Designing a nanobody against archaeal ribosomal protein uS10

A methionine sits among arginines on a helix of archaeal uS10, a protein of the small ribosomal subunit. This helix and the strand beside it form the site for a nanobody binder. Every structure and binding outcome described here is computed rather than measured.

Target sequence: MQQARVKLRSTSQEKVDDLAEEIVEIGDEYEAEISGPVPLPTKNMNITTRKAPDGEGSSTIERYEMHVHKRLIDVKDSERALRQVMRVHVPEGVDIEIELME

Starting nanobody: ELQLVESGGGLVQAGGSLTVSCAASGRTISNFLMGWSRQAPGKERELVAVINTNGLAAYADTVKGRFTISRDNAKNTLYLQMNSLKPEDTAMYYCAAEEDANPDTEYWGQGTQVTVSG

Modelled complex:
């Protein structure tokens, strides 16, 4: 029987954790063995911009940091749960990757 | 009733590429979870790829990076693009569908043979 490995990522921690919880609930409903959610290393992205002058002739450089939150969930021992995970609604701003194993 | 007919199978050399298609009729596939499964002689059928109604796809780890599933709801057709083919990809490839509203009912095609020679 194949299992599903679900990887979630987003700049929104709330959205990632909410979707991860929904996947866990699907597994529980269909009696799957759930592994995770496991937080994976956060990717930090730095964005440097030049801020428009305030009219006094100076230039300001601003640096922005974004955090990419990642979660790993394995769904095992239920083909019904696997198929229901494929039906999950993915919110805007969340990337999902699902790999079928074994 | 949904009917599924696969086509595009054939003989291809290792390292080659092939696209198999699954034409659906009787109903539209727009509300169906669609997938490809394969079965080699003496082996159990395995799920190769699946794609939901919004285009989210999942792949078996043995084909990830080499195969691409896609759907064209306007043409009522499912596709599997197979690249970097290996002899172990030799199998009968089956199209399958499961309606979102009735997930316990599965539709299957008759299959198309893909043979990869080394």
């Amino acid at each position: 029987m194949q299992q599903a490995r679900v990887k979630l990522r987003s700049t929104s921690q709330e959205k990632v954790d909410d979707l991860a919880e929904e996947i866990v609930e699907i597994g529980d409903e269909y009696e799957a063995e759930i592994s995770g959610p496991v937080p994976l290393p956060t990717k930090n992205m730095n964005i440097t911009t030049r801020k428009a002058p305030d009219g006094e002739g100076s230039s300001t450089i601003e640096r922005y940091e974004m955090h990419v939150h990642k979660r790993l969930i394995d769904v095992k021992d239920s083909e019904r749960a696997l198929r229901q995970v494929m039906r999950v609604h993915v919110p805007e701003g969340v990337d999902i990757e699902i790999e079928l194993m074994e | 009733e949904l009917q599924l007919v696969e086509s595009g199978g054939g003989l291809v050399q290792a390292g080659g590429s092939l696209t198999v298609s699954c034409a659906a009729s009787g109903r539209t596939i727009s509300n169906f979870l669609m997938g490809w499964s394969r079965q080699a002689p003496g082996k159990e059928r395995e799920l190769v790829a699946v794609i939901n109604t919004n285009g989210l796809a999942a792949y078996a780890d043995t084909v990830k990076g080499r195969f691409t599933i896609s759907r064209d709801n306007a043409k009522n057709t499912l596709y599997l693009q197979m690249n970097s083919l290996k002899p172990e990809d030799t199998a009968m490839y089956y199209c399958a569908a499961e309606e979102d509203a009735n997930p316990d009912t599965e539709y299957w095609g008759q299959g198309t043979q893909v043979t990869v020679s080394g």

Numbering is sequential along each chain, not by an antibody scheme. Target residues are always marked as such, and all others are the binder's. Initially, CDR2 covers target Met86 and the strand, Leu33 of CDR1 rests on the helix, and acidic CDR3 residues pair with target Arg80, Arg83 and Arg87. Each step is made on, and compared with, the best design so far, called the reference.

Problem 1. What does V50I do in CDR2?

Solution. It is predicted to improve binding and enters the reference. Valine and isoleucine both lie against target Met86, so the extra methyl group probably fills out an existing hydrophobic contact.

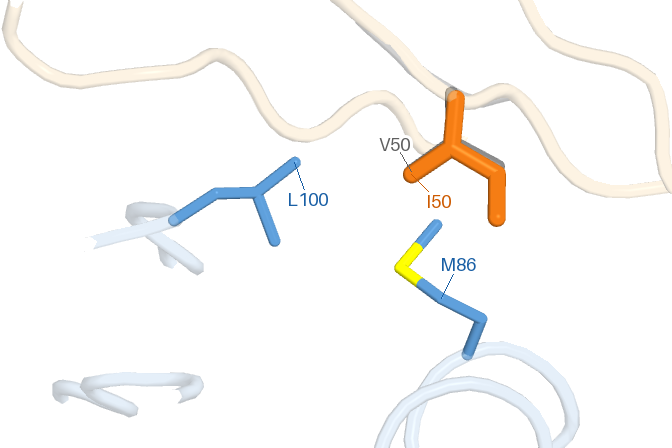
V50I near target Met86 and Leu100, with the old side chain gray, the new one orange and target residues blue. In every panel, a dashed line is a polar contact in that particular model; the text follows the consensus of the predictions, so the two can differ.

Problem 2. How does L56K in CDR2 fare?

Solution. Predicted affinity falls, and Leu56 stays. Lysine keeps leucine's contact with target Ile96 and adds a hydrogen bond to its backbone, but placing a charge on this nonpolar patch may cost more than the bond returns.

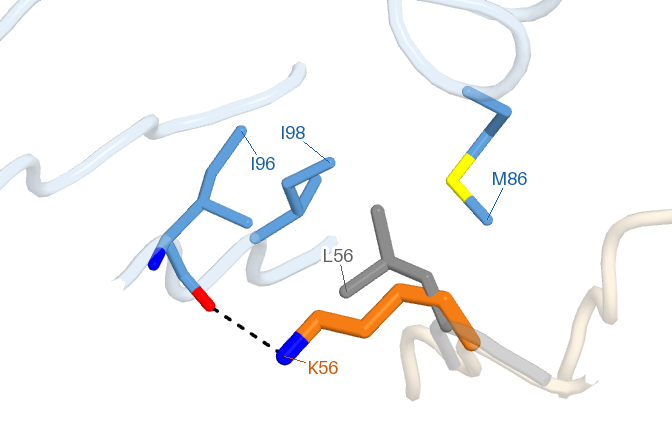
L56K near target Met86, Ile96 and Ile98.

Problem 3. What follows from L33I in CDR1?

Solution. The variant scores far below the reference and is dropped. Leucine touches target Arg83, Met86 and Arg87, whereas isoleucine reaches only the last. Branching nearer the backbone seems to fit the helix poorly.

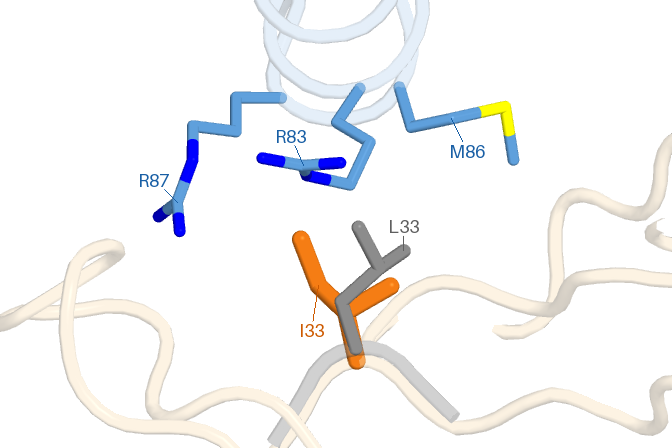
L33I near target Arg83, Met86 and Arg87.

Problem 4. How does E106L in CDR3 compare?

Solution. Predicted affinity rises, and the substitution is kept. A salt bridge to target Arg83 gives way to packing against it, while Asp104 gains a salt bridge to that arginine and packs against target Arg80. Leucine plausibly suits arginine's nonpolar stem, leaving the charged tip to a neighbouring acid.

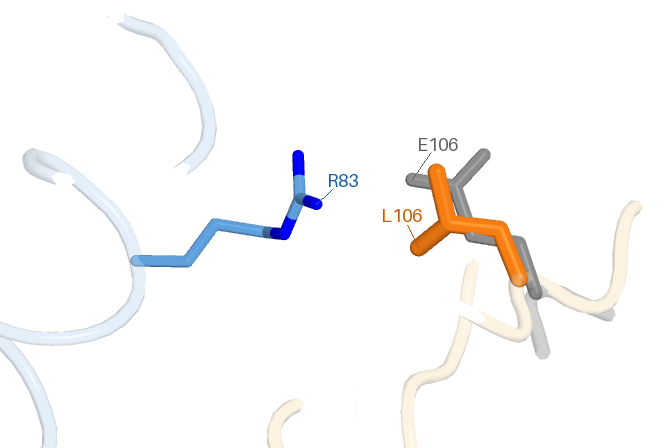
E106L beside target Arg83.

Problem 5. What is the effect of E98Y in CDR3?

Solution. Predicted binding is reduced, so Glu98 remains. Glutamate forms salt bridges with target Arg83 and Arg87. Tyrosine still touches the former and keeps a backbone hydrogen bond to the latter, but the charge pairing is gone, which likely explains the loss.

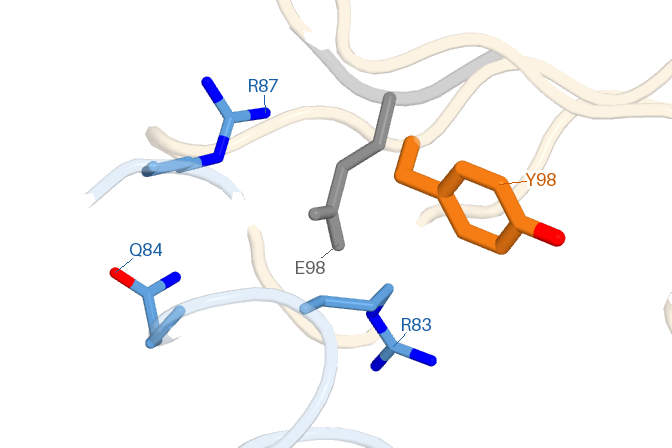
E98Y near target Arg83, Gln84 and Arg87.

Problem 6. What about E98K?

Solution. It is far inferior by the score and is discarded. The binder can no longer be placed reliably on the target. Lysine presumably repels the arginines that glutamate attracts.

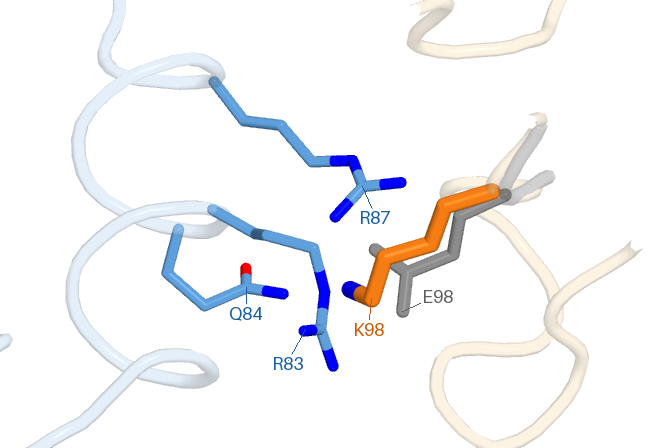
E98K laid onto the reference pose, near target Arg83, Gln84 and Arg87.

Problem 7. How does N52I + L56I + L106E fare?

Solution. Predicted affinity falls steeply, and the reference stands. In the reference, Asn52 of CDR2 hydrogen-bonds to the backbone of target Met86, while the two leucines meet target Ile96 and Arg83. The variant has no dependable pose. Undoing step 4 probably contributes, but the blame cannot be apportioned.

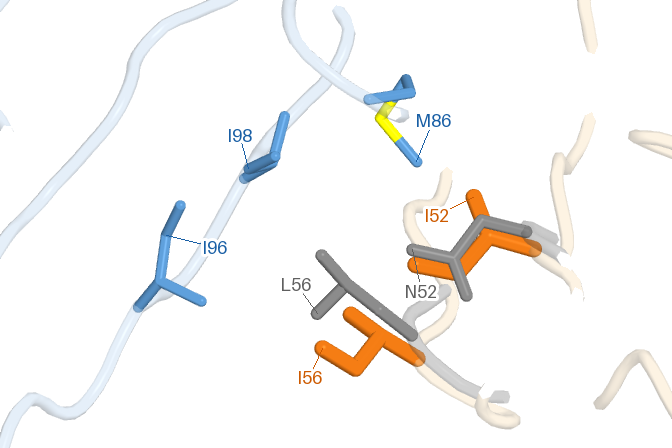
N52I + L56I near target Met86, Ile96 and Ile98.

Problem 8. What does Y59N do in CDR2?

Solution. Predicted binding is essentially unchanged, and Tyr59 is retained. Either residue bonds to target Leu100 backbone to backbone, which suggests why the side chain matters little.

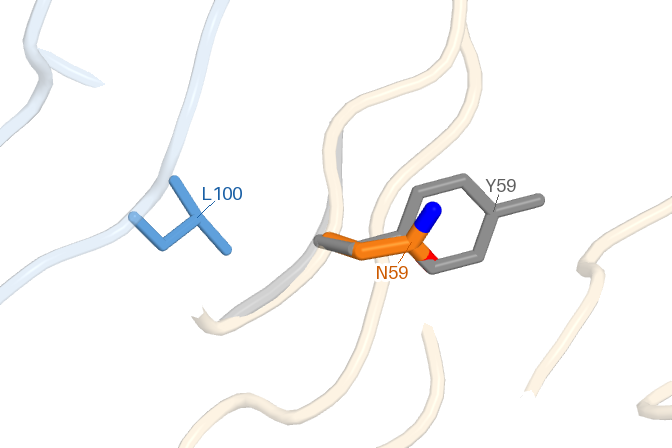
Y59N beside target Leu100.

Problem 9. What comes of D100Q + D104E + L106D in CDR3?

Solution. The set is predicted to impair binding greatly and is rejected. Gln100 touches target Arg87 without the former salt bridge. Glu104 loses the bridges to target Arg80 and Arg83, and Asp106 trades packing for a bridge to the latter. The net loss of charge pairing may be responsible, though this step isolates no substitution.

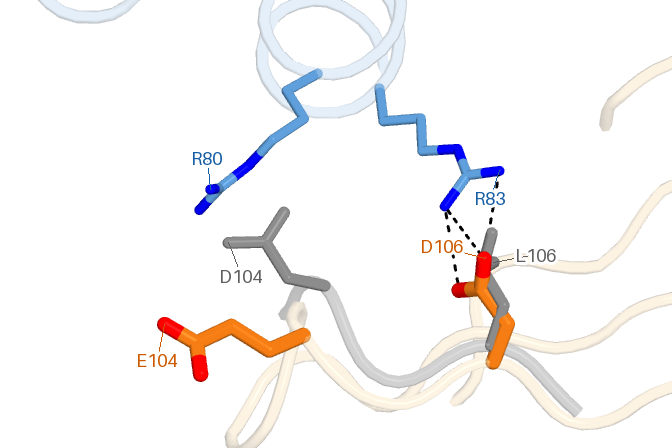
D104E + L106D near target Arg80 and Arg83.

Problem 10. How does L106D fare alone?

Solution. It scores below the reference, so Leu106 stays. Aspartate pairs with target Arg83 instead of packing against it, and Asp104 loses its own bridge there. As in step 4, the acids may compete for one partner. The larger fall in step 9 suggests that its other substitutions add a cost.

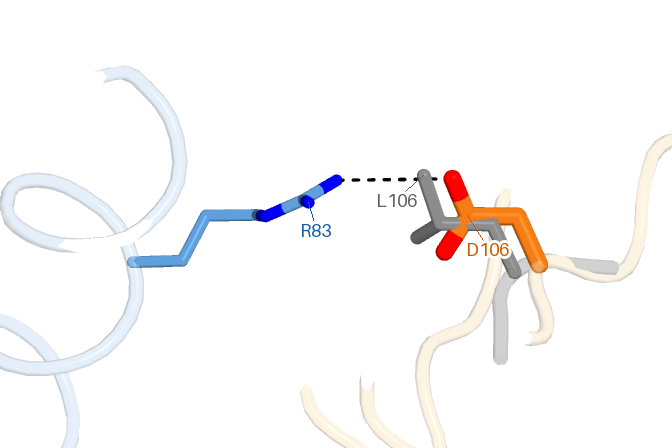
L106D beside target Arg83.

Problem 11. What follows from N52Y + L56W + D100W?

Solution. Predicted binding is sharply reduced, and nothing is kept. The original residues engage target Met86, Ile96 and Arg87 respectively, but the variant's placement is too uncertain to assign contacts. Crowding by the rings and loss of an acid are both possible causes.

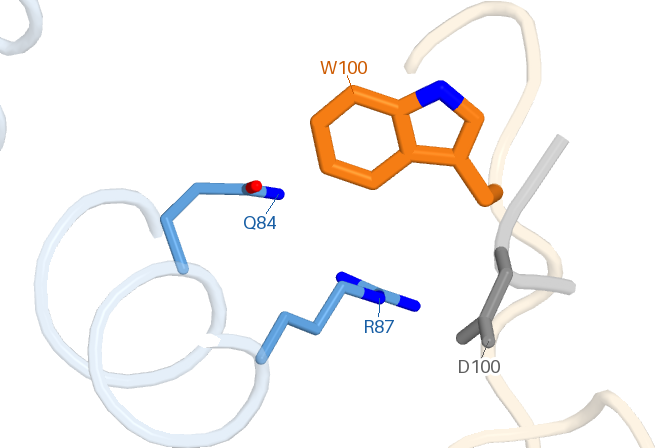
D100W laid onto the reference pose, near target Gln84 and Arg87.

Problem 12. How does N52E + A58W + E98D compare?

Solution. It scores far below the reference and is set aside. No trustworthy pose emerges. Ala58 of CDR2 nestles against target Met86, Ile98 and Leu100, where tryptophan may not fit. Losing Asn52's hydrogen bond or shortening Glu98's reach could also matter.

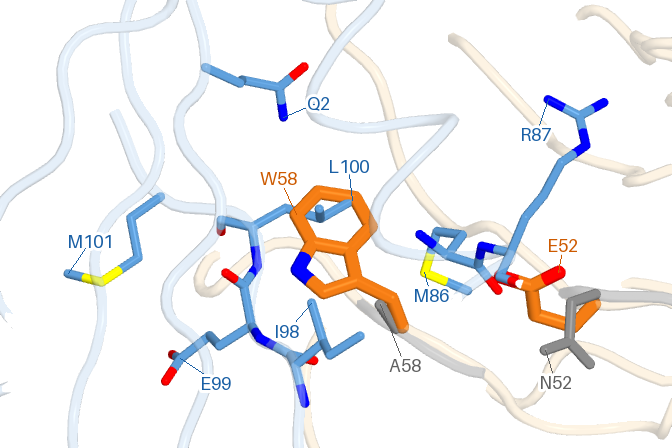
N52E + A58W laid onto the reference pose, near target residues including Met86, Arg87, Ile98 and Leu100.

Problem 13. What does N52R do?

Solution. Predicted affinity falls a long way, and Asn52 remains. Arginine keeps the hydrogen bond to the backbone of target Met86 and adds one to that of target Val88, so the contacts do not explain the result. Its bulk, or its charge near target Arg87, may be unfavorable.

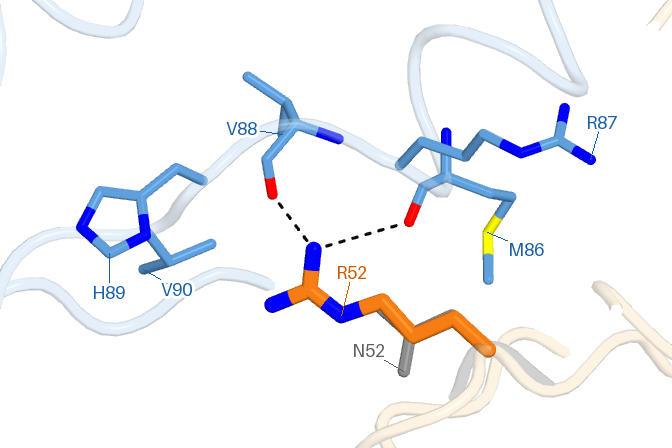
N52R near target Met86, Arg87, Val88, His89 and Val90.

Problem 14. What comes of S30R + L56F + D104G?

Solution. The combination is superior by the score and becomes the reference. Where leucine meets only target Ile96, Phe56 also reaches target Met86 and Ile98. Position 30 in CDR1 makes no lasting contact before or after, and Gly104 gives up the salt bridges to target Arg80 and Arg83. Broader hydrophobic packing is a plausible cause, but no single substitution can be credited.

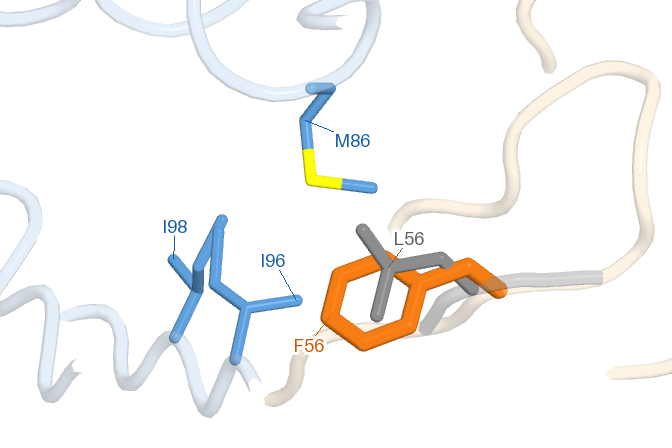
L56F near target Met86, Ile96 and Ile98.

Problem 15. What is the effect of I50L?

Solution. It scores about level with the reference, which keeps Ile50. Leucine holds the contact with target Met86 and adds target Leu100 to no evident benefit. Either isomer appears to fill this space adequately.

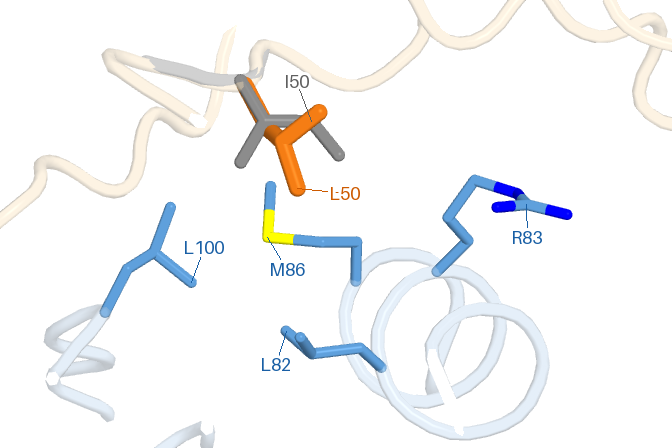
I50L near target Leu82, Arg83, Met86 and Leu100.

Problem 16. How does L33I fare on the present reference?

Solution. It is predicted to impair binding, less severely than in step 3, and Leu33 stays. Isoleucine now keeps target Met86 and Arg87 but again misses target Arg83, supporting the inference that leucine's shape spans the helix better.

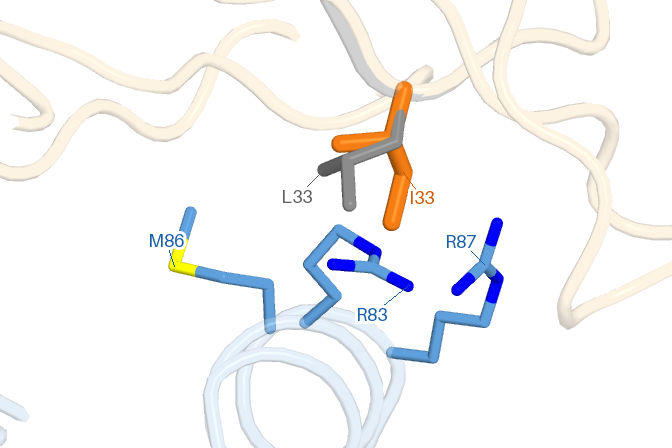
L33I beside target Arg83, Met86 and Arg87.

The best design overall carries S30R + V50I + L56F + D104G + E106L. It scores far above the start, and its interface is predicted with confidence.

Final nanobody: ELQLVESGGGLVQAGGSLTVSCAASGRTIRNFLMGWSRQAPGKERELVAIINTNGFAAYADTVKGRFTISRDNAKNTLYLQMNSLKPEDTAMYYCAAEEDANPGTLYWGQGTQVTVSG

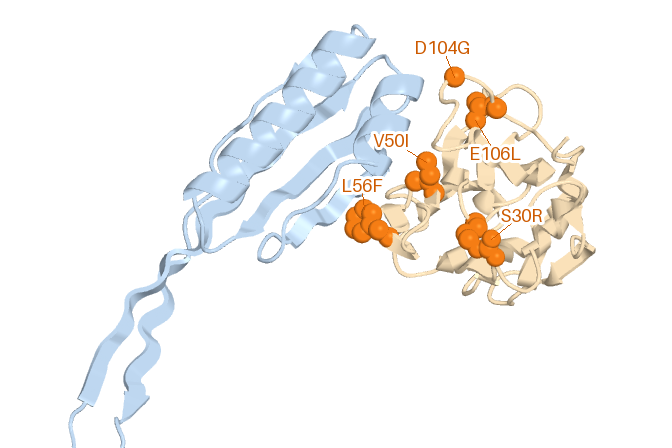
The whole final complex, with the target pale blue, the binder pale orange and side chains that differ from the start as orange spheres.

The predictions favor a hydrophobic cover over target Met86 and the adjoining strand: leucine at binder position 33, isoleucine or leucine at 50 and, on evidence from combined substitutions only, phenylalanine at 56 and a small residue at 58. Asn52 and the backbone of Tyr59 supply hydrogen bonds to the target's main chain. For target Arg83 and Arg87, the favored partners mix charge with packing: Glu98, probably Asp100, and leucine at 106.

The predictions disfavor isoleucine at binder position 33, arginine at 52, lysine at 56, tyrosine or lysine at 98, and an acid at 106, even where the new side chain gains a hydrogen bond or salt bridge.